The target is an HMA domain-containing protein from Flavobacteriaceae.

Target sequence: MEQLQTITFGVQGNCGMCKSTIEKSVNSVNGVSNSVWESEKKEIEISFNASKTNETAIHNAIAASGYRTDIVPENEEAYKNLPGCCKYTK

Starting nanobody, numbered sequentially along the chain: EVQLVESGGGLVQAGGSLRLSCAASGFTSSIYITTWYRQAPGKEREWVAAIDSNGSPIYADSVKGRFTISRDNSKNTVYLQMNSLKPEDTAVYYCNVAILDESGRYKIYWGQGTQVTVSS

Backbone model:
Amino acid sequence: MEQLQTITFGVQGNCGMCKSTIEKSVNSVNGVSNSVWESEKKEIEISFNASKTNETAIHNAIAASGYRTDIVPENEEAYKNLPGCCKYTK
Amino acid sequence: EVQLVESGGGLVQAGGSLRLSCAASGFTSSIYITTWYRQAPGKEREWVAAIDSNGSPIYADSVKGRFTISRDNSKNTVYLQMNSLKPEDTAVYYCNVAILDESGRYKIYWGQGTQVTVSS
């Protein structure tokens, strides 16, 4: 059974490398069909199957890659390991 | 009108336990995230734990294994069970609710805070 939903929320990031990492992290979550992060708005739009995943799993995946969301702060070790150009102002 | 009422704070000796409650009302969305933060005097606000409408939790490393976040859908209430409390856990604890609106974006509502004091 599919329960498709679309959500949009803020994700910190600076550049195209950030975009690639953020989107790859989200797209790796089982149940996510698509994600697009916009660098100007610092927002991500995600389409996912709510029967396969949930909001906190998606937020946690982004945070684990080192990027802060509106809801969940970045994993500190992952943030420290980001390339210098990706280290957004905390 | 969205309203949040926090309760359960107090004074407890180190090693003790407290359960905080965040009771929410006044919204119709079935999709929302409840988050606990804490702020000690002179420090920045610290994220503690969050839980979504499905009951899926996440925790800050500093509290993992000691704190449990849970929800009771029949009461629209989220709990933070705090065990093995330490003086470093002393802070004002705040809850917020991020409620999904019809555009697919979160609107965030905050509670007033409840004081937790852990004495040695």

All structures and binding effects described here were computed, not measured.

## Round 1: D52R

In the binder's CDR2, D52 lay against target N54 and T56, hydrogen-bonding to T56 near the like-charged E55. With D52R, the predicted hold on the target loosened sharply. No reliable pose emerged, suggesting that a short hydrogen-bond acceptor mattered more here than charge complementarity.

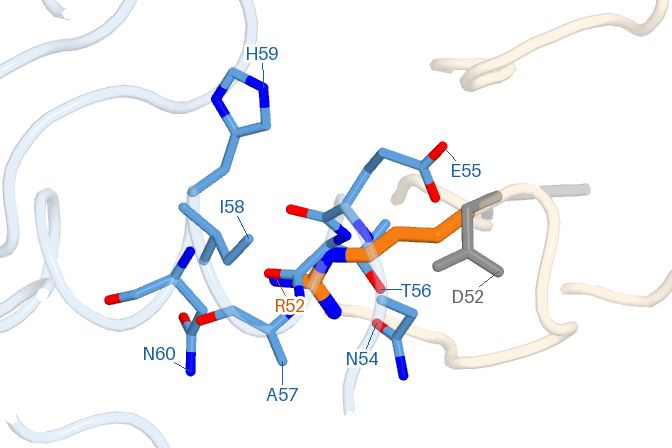
D52R overlaid on the baseline pose near target N54, E55 and T56, with the old side chain gray, the new one orange and target residues blue. Dashes in these pictures mark polar contacts in a single prediction; the text follows the consensus of the predictions, so the two can differ.

## Round 2: L100F

L100, in CDR3, rested on target I7. With L100F in place, predicted binding was much weaker than for the baseline. The complex could not be modelled confidently; perhaps the rigid ring did not fit where leucine had.

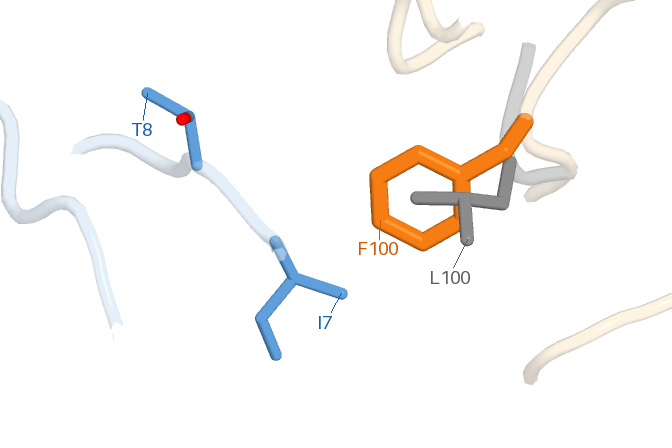
L100F overlaid on the baseline pose beside target I7 and T8.

## Round 3: I31V and I33V

Both CDR1 isoleucines touched target E55, and I33 also reached I71. Together, I31V and I33V yielded a binder predicted to grip far less firmly, with no dependable pose. Shortening them may have loosened the packing, though their effects could not be separated.

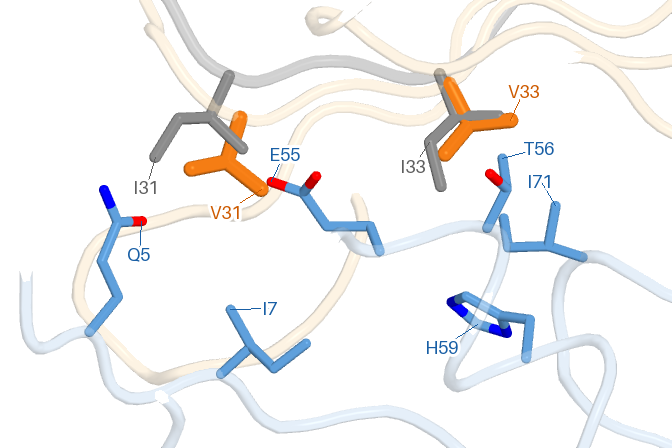
I31V and I33V overlaid on the baseline pose near target E55 and I71.

## Round 4: T35L

Binder T35 only grazed target I71. Our calculations indicated that T35L strongly disfavored complex formation. The binder's placement became uncertain, possibly because leucine crowded this spot at the end of CDR1.

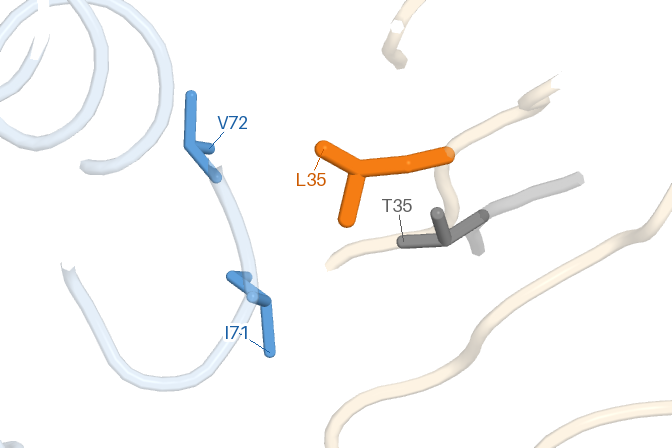
T35L near target I71 and V72.

## Round 5: I108V

I108, in CDR3, had no persistent contact with the target. With I108V, the modelled hold slackened greatly, and no convincing pose remained. The contacts did not explain this.

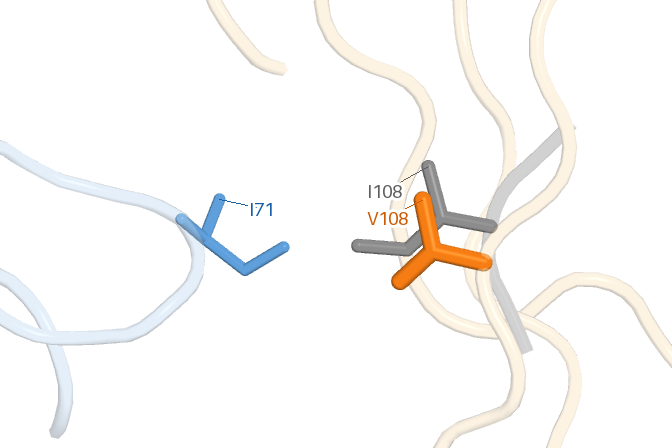
I108V near target I71.

## Round 6: I51P

I51, in CDR2, just brushed target T56. With I51P, computed binding fell far below the baseline. No pose was trustworthy; proline, which lacks a backbone NH, may have distorted the segment carrying binder D52.

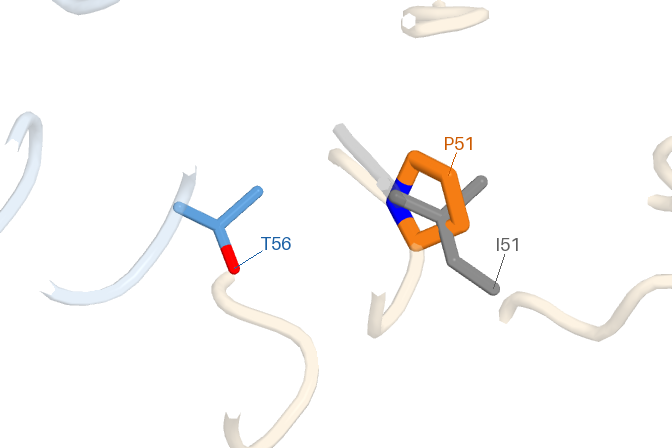
I51P overlaid on the baseline pose near target T56.

## Round 7: I58Q and R105G

Binder I58 nestled against target T56, N60 and V72, while R105 lay on T8 and formed a salt bridge with E43. I58Q with R105G gave a much weaker predicted grip and no reliable pose. Either the lost hydrophobic packing or the lost charge pair could have been responsible.

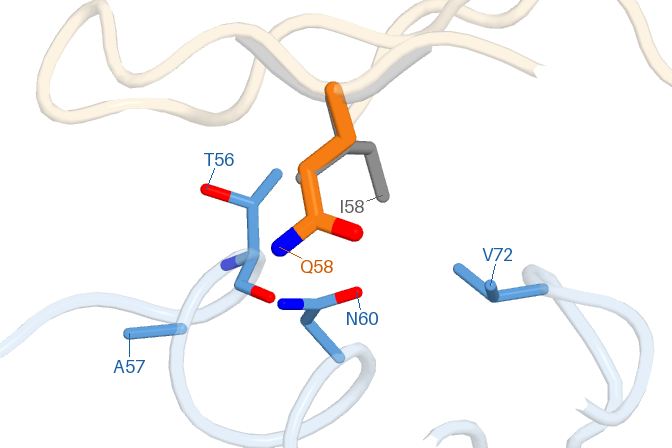
I58Q overlaid on the baseline pose among target T56, N60 and V72.

## Round 8: G104D and R105G

In CDR3, G104 made a main-chain hydrogen bond to the backbone of target T8, next to R105 and its salt bridge. The calculations indicated that G104D with R105G heavily disfavored the complex, leaving its geometry unresolved. Adding an acid while removing a base plausibly suited the surface around target E43 poorly, but neither substitution was tested alone.

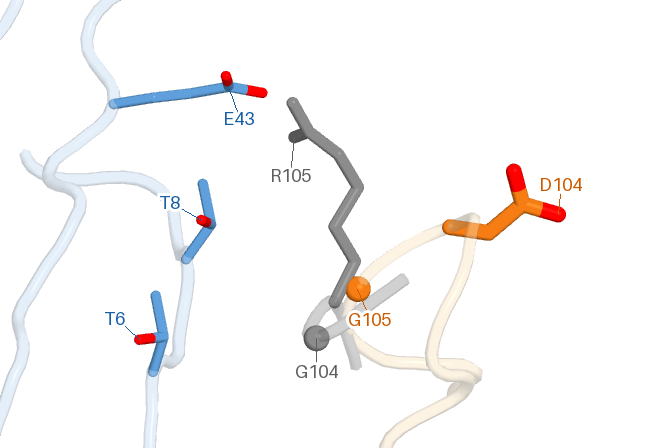
G104D and R105G overlaid on the baseline pose near target T6, T8 and E43.

## Round 9: I51Y

Binder I51, with its glancing contact to target T56, next became tyrosine. With I51Y, the predicted hold weakened greatly, and no credible pose was found. As proline had fared similarly, isoleucine probably served to support CDR2.

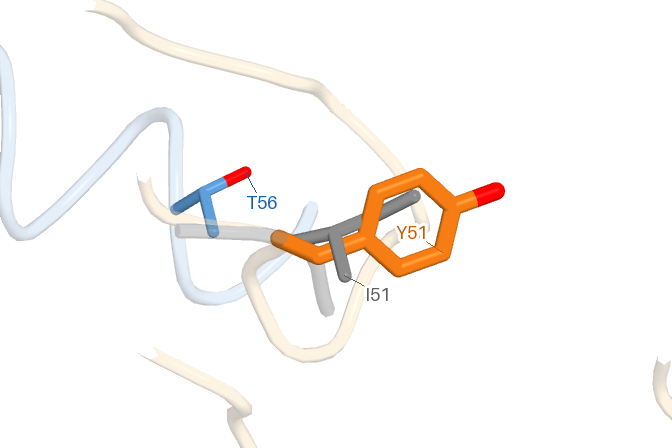
I51Y overlaid on the baseline pose near target T56.

## Round 10: D52Q and G104T

Binder D52 hydrogen-bonded to target T56, and G104 to the backbone of T8. With D52Q and G104T in place, predicted binding was far weaker than the baseline's. No pose was dependable. Glutamine, like arginine, might have been too long at position 52, but this pair alone could not show that.

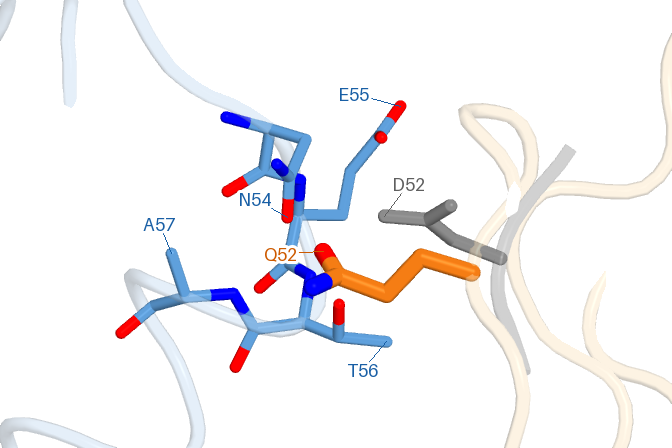
D52Q overlaid on the baseline pose near target N54, E55 and T56.

## Round 11: Y106R

The ring of Y106, in CDR3, leaned on target F9. Y106R produced a binder expected to grip much less firmly. It had no well-defined pose, presumably because a flexible, charged chain replaced the aromatic packing poorly.

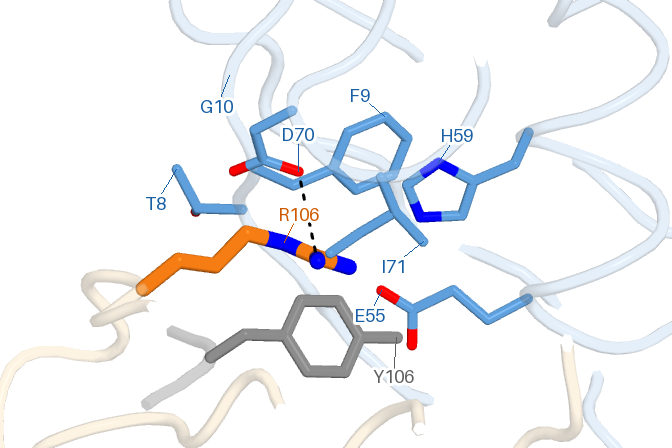
Y106R near target F9, E55, H59 and I71.

## Round 12: S56K

In CDR2, S56 hydrogen-bonded through its backbone to target T56. By our calculations, S56K strongly disfavored association and left the pose uncertain. Lysine could in principle have made the same bond, so its size or charge was the likelier problem.

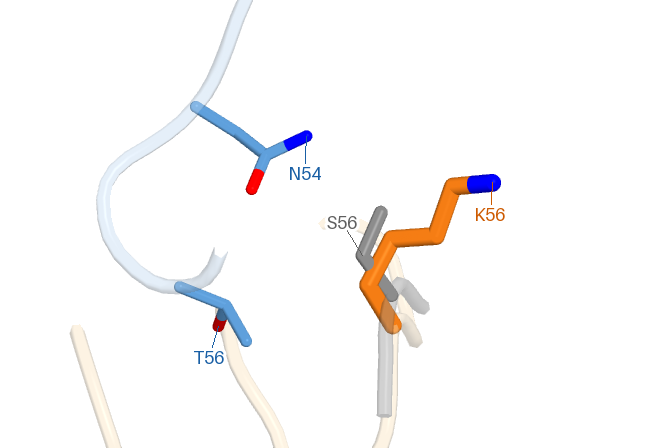
S56K beside target N54 and T56.

## Round 13: G104N

Binder G104 met the target strand through its backbone bond to T8. With G104N, the predicted hold tightened greatly, and this became the baseline. N104 kept that bond and added packing on target T6. Binder Y32 gained contact with I7 and H59, including a hydrogen bond to H59, while L100 left I7. Replacing flexible glycine may have steadied CDR3 against the strand.

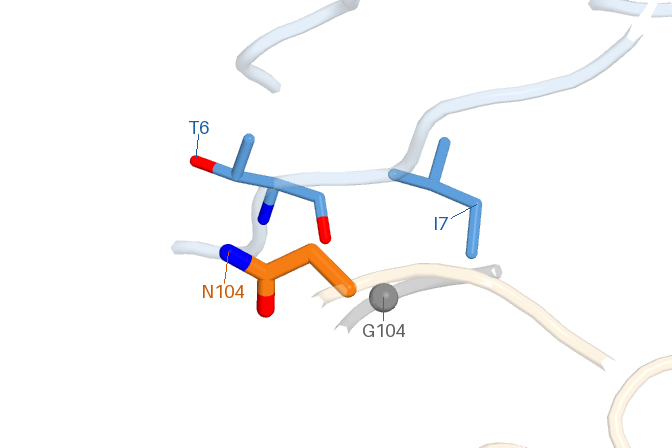
G104N beside target T6 and I7.

## Round 14: Y32H and N54S

Binder Y32 touched target I7, E55, H59 and I71 and hydrogen-bonded to H59; binder N54 skimmed target A50 and T53 through E55. With Y32H and N54S in place, predicted binding was stronger than for the baseline, and both were carried forward.

H32 only brushed target E55, and S54 target N54. Elsewhere, binder L100 returned to I7, S56 gained a side-chain hydrogen bond to T56, and Y106 traded one with D70 for one with E55. Binder D52 and S53 lost contacts with E55. The smaller residues may have let their neighbors settle, though neither could be credited alone.

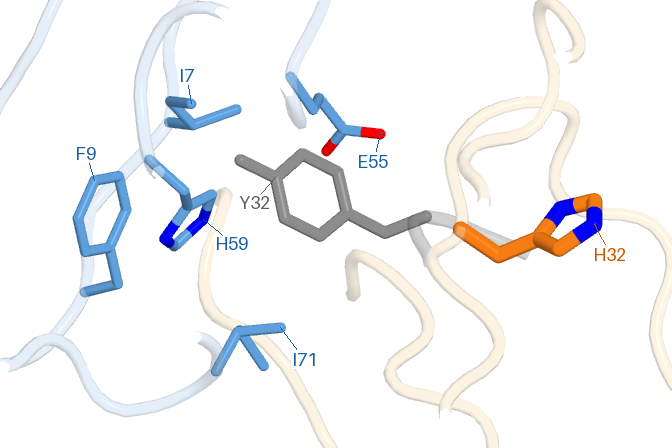
Y32H among target I7, F9, E55, H59 and I71.

## Round 15: Y106W

Binder Y106 now packed against target F9, E55 and I71 and hydrogen-bonded to E55 and H59. Y106W yielded a far weaker predicted grip than the baseline's. The binder adopted a different pose, with W106 against target T21, N81, L82 and P83. The larger ring, lacking tyrosine's hydroxyl, apparently did not suit the original site.

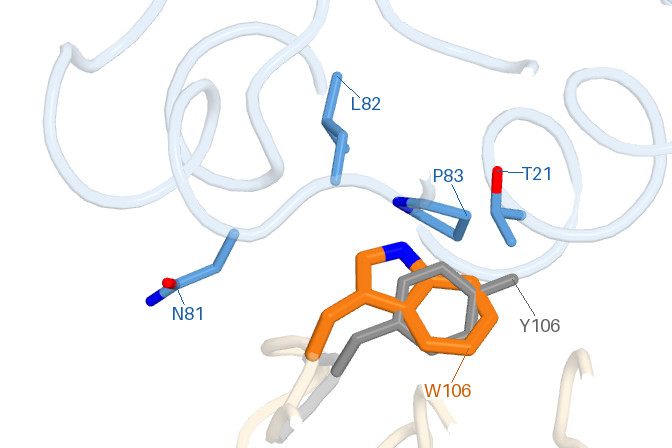
Y106W near target T21, N81, L82 and P83, with the old binder overlaid on the new pose.

## Round 16: S56F and L100P

Binder S56 hydrogen-bonded to target N54 and T56, and L100 sat on I7. Our calculations indicated that S56F with L100P greatly disfavored the complex. F56 lay against target N54 and kept only the backbone bond to T56, while P100 made no lasting contact. Binder H32 gained a backbone bond to E55, but Y106 lost its bond to H59. Losing either the serine hydroxyl or the leucine packing could have been costly.

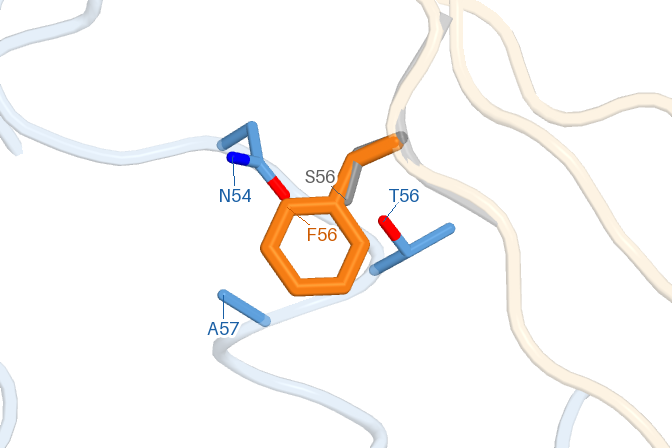
S56F near target N54, T56 and A57.

## Round 17: N104T

Binder N104 touched target T6 and bonded to the backbone of T8. With N104T, the predicted hold tightened, giving a new baseline. T104 kept the T8 bond without the T6 packing. Binder R105 settled against E43, and Y106 gained packing on I7 and its own backbone bond to T8.

Beta-branched threonine favors extended backbones and probably improved the strand pairing. This also pointed toward D52Q as the liability in round 10, although the surrounding sequence had since changed.

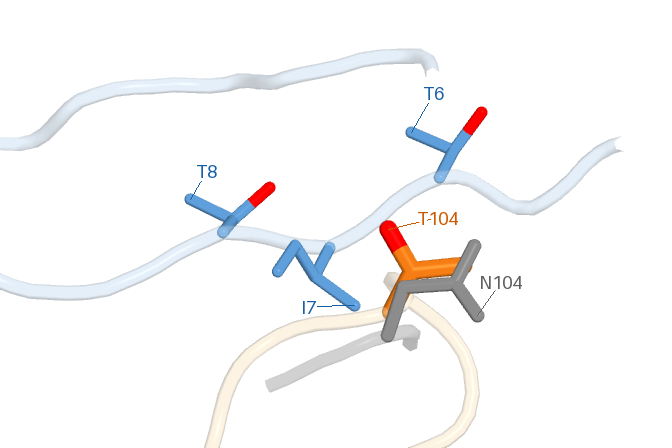
N104T along target T6, I7 and T8.

## Round 18: S56I and Y106I

Binder S56 hydrogen-bonded to target T56. Y106 contacted I7, F9, H59 and I71, with hydrogen bonds to E55, H59 and the T8 backbone. With S56I and Y106I in place, predicted binding was much weaker than for the baseline, and no reliable pose remained. Each substitution removed a bonding hydroxyl, so either or both could have contributed.

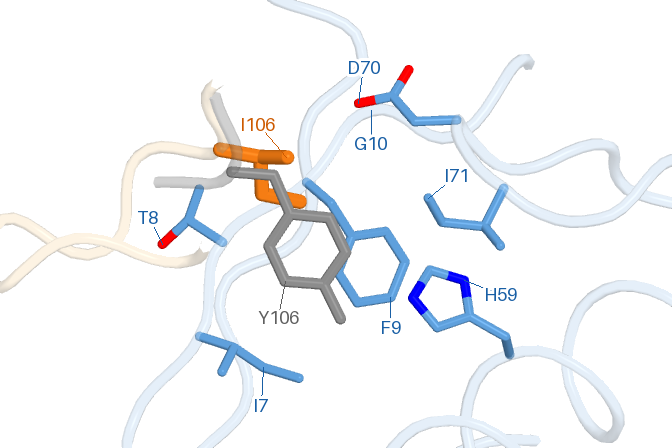
Y106I overlaid on the baseline pose near target I7, F9, H59 and I71.

## What the predictions favor

The best design came from round 17 and carried Y32H, N54S and G104T. Its predicted binding was far better than the starting nanobody's, and its interface was modelled with confidence.

Final sequence: EVQLVESGGGLVQAGGSLRLSCAASGFTSSIHITTWYRQAPGKEREWVAAIDSSGSPIYADSVKGRFTISRDNSKNTVYLQMNSLKPEDTAVYYCNVAILDESTRYKIYWGQGTQVTVSS

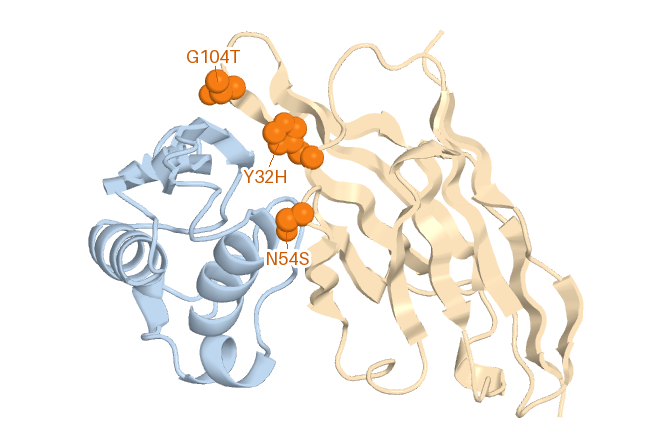
The final complex, with the target pale blue, the binder pale orange and side chains that differ from the start as orange spheres.

Along the target strand, the predictions favored CDR3 backbone pairing with T8, with threonine at binder position 104 ahead of asparagine, and asparagine ahead of glycine. Tyrosine at 106 combined packing on target I7, F9, H59 and I71 with hydrogen bonds to E55 and H59. Leucine at 100 covered I7, and arginine at 105 paired with E43.

At the target helix, they favored compact polar residues: binder D52 and S56 bonding to T56, and H32, introduced alongside S54, bonding to E55 in the final model. Hydrophobic support came from binder I33 on target I71, I58 on T56 and N60, and framework W47, never varied, on V72 and P73.

The predictions argued against longer side chains at binder positions 52 and 56, replacing Y106, and phenylalanine at 100. Even T35, I51 and I108, with little target contact, were best left alone. Shortening I31 and I33 or replacing I58 or R105 also looked unfavorable, though that evidence came only from paired substitutions.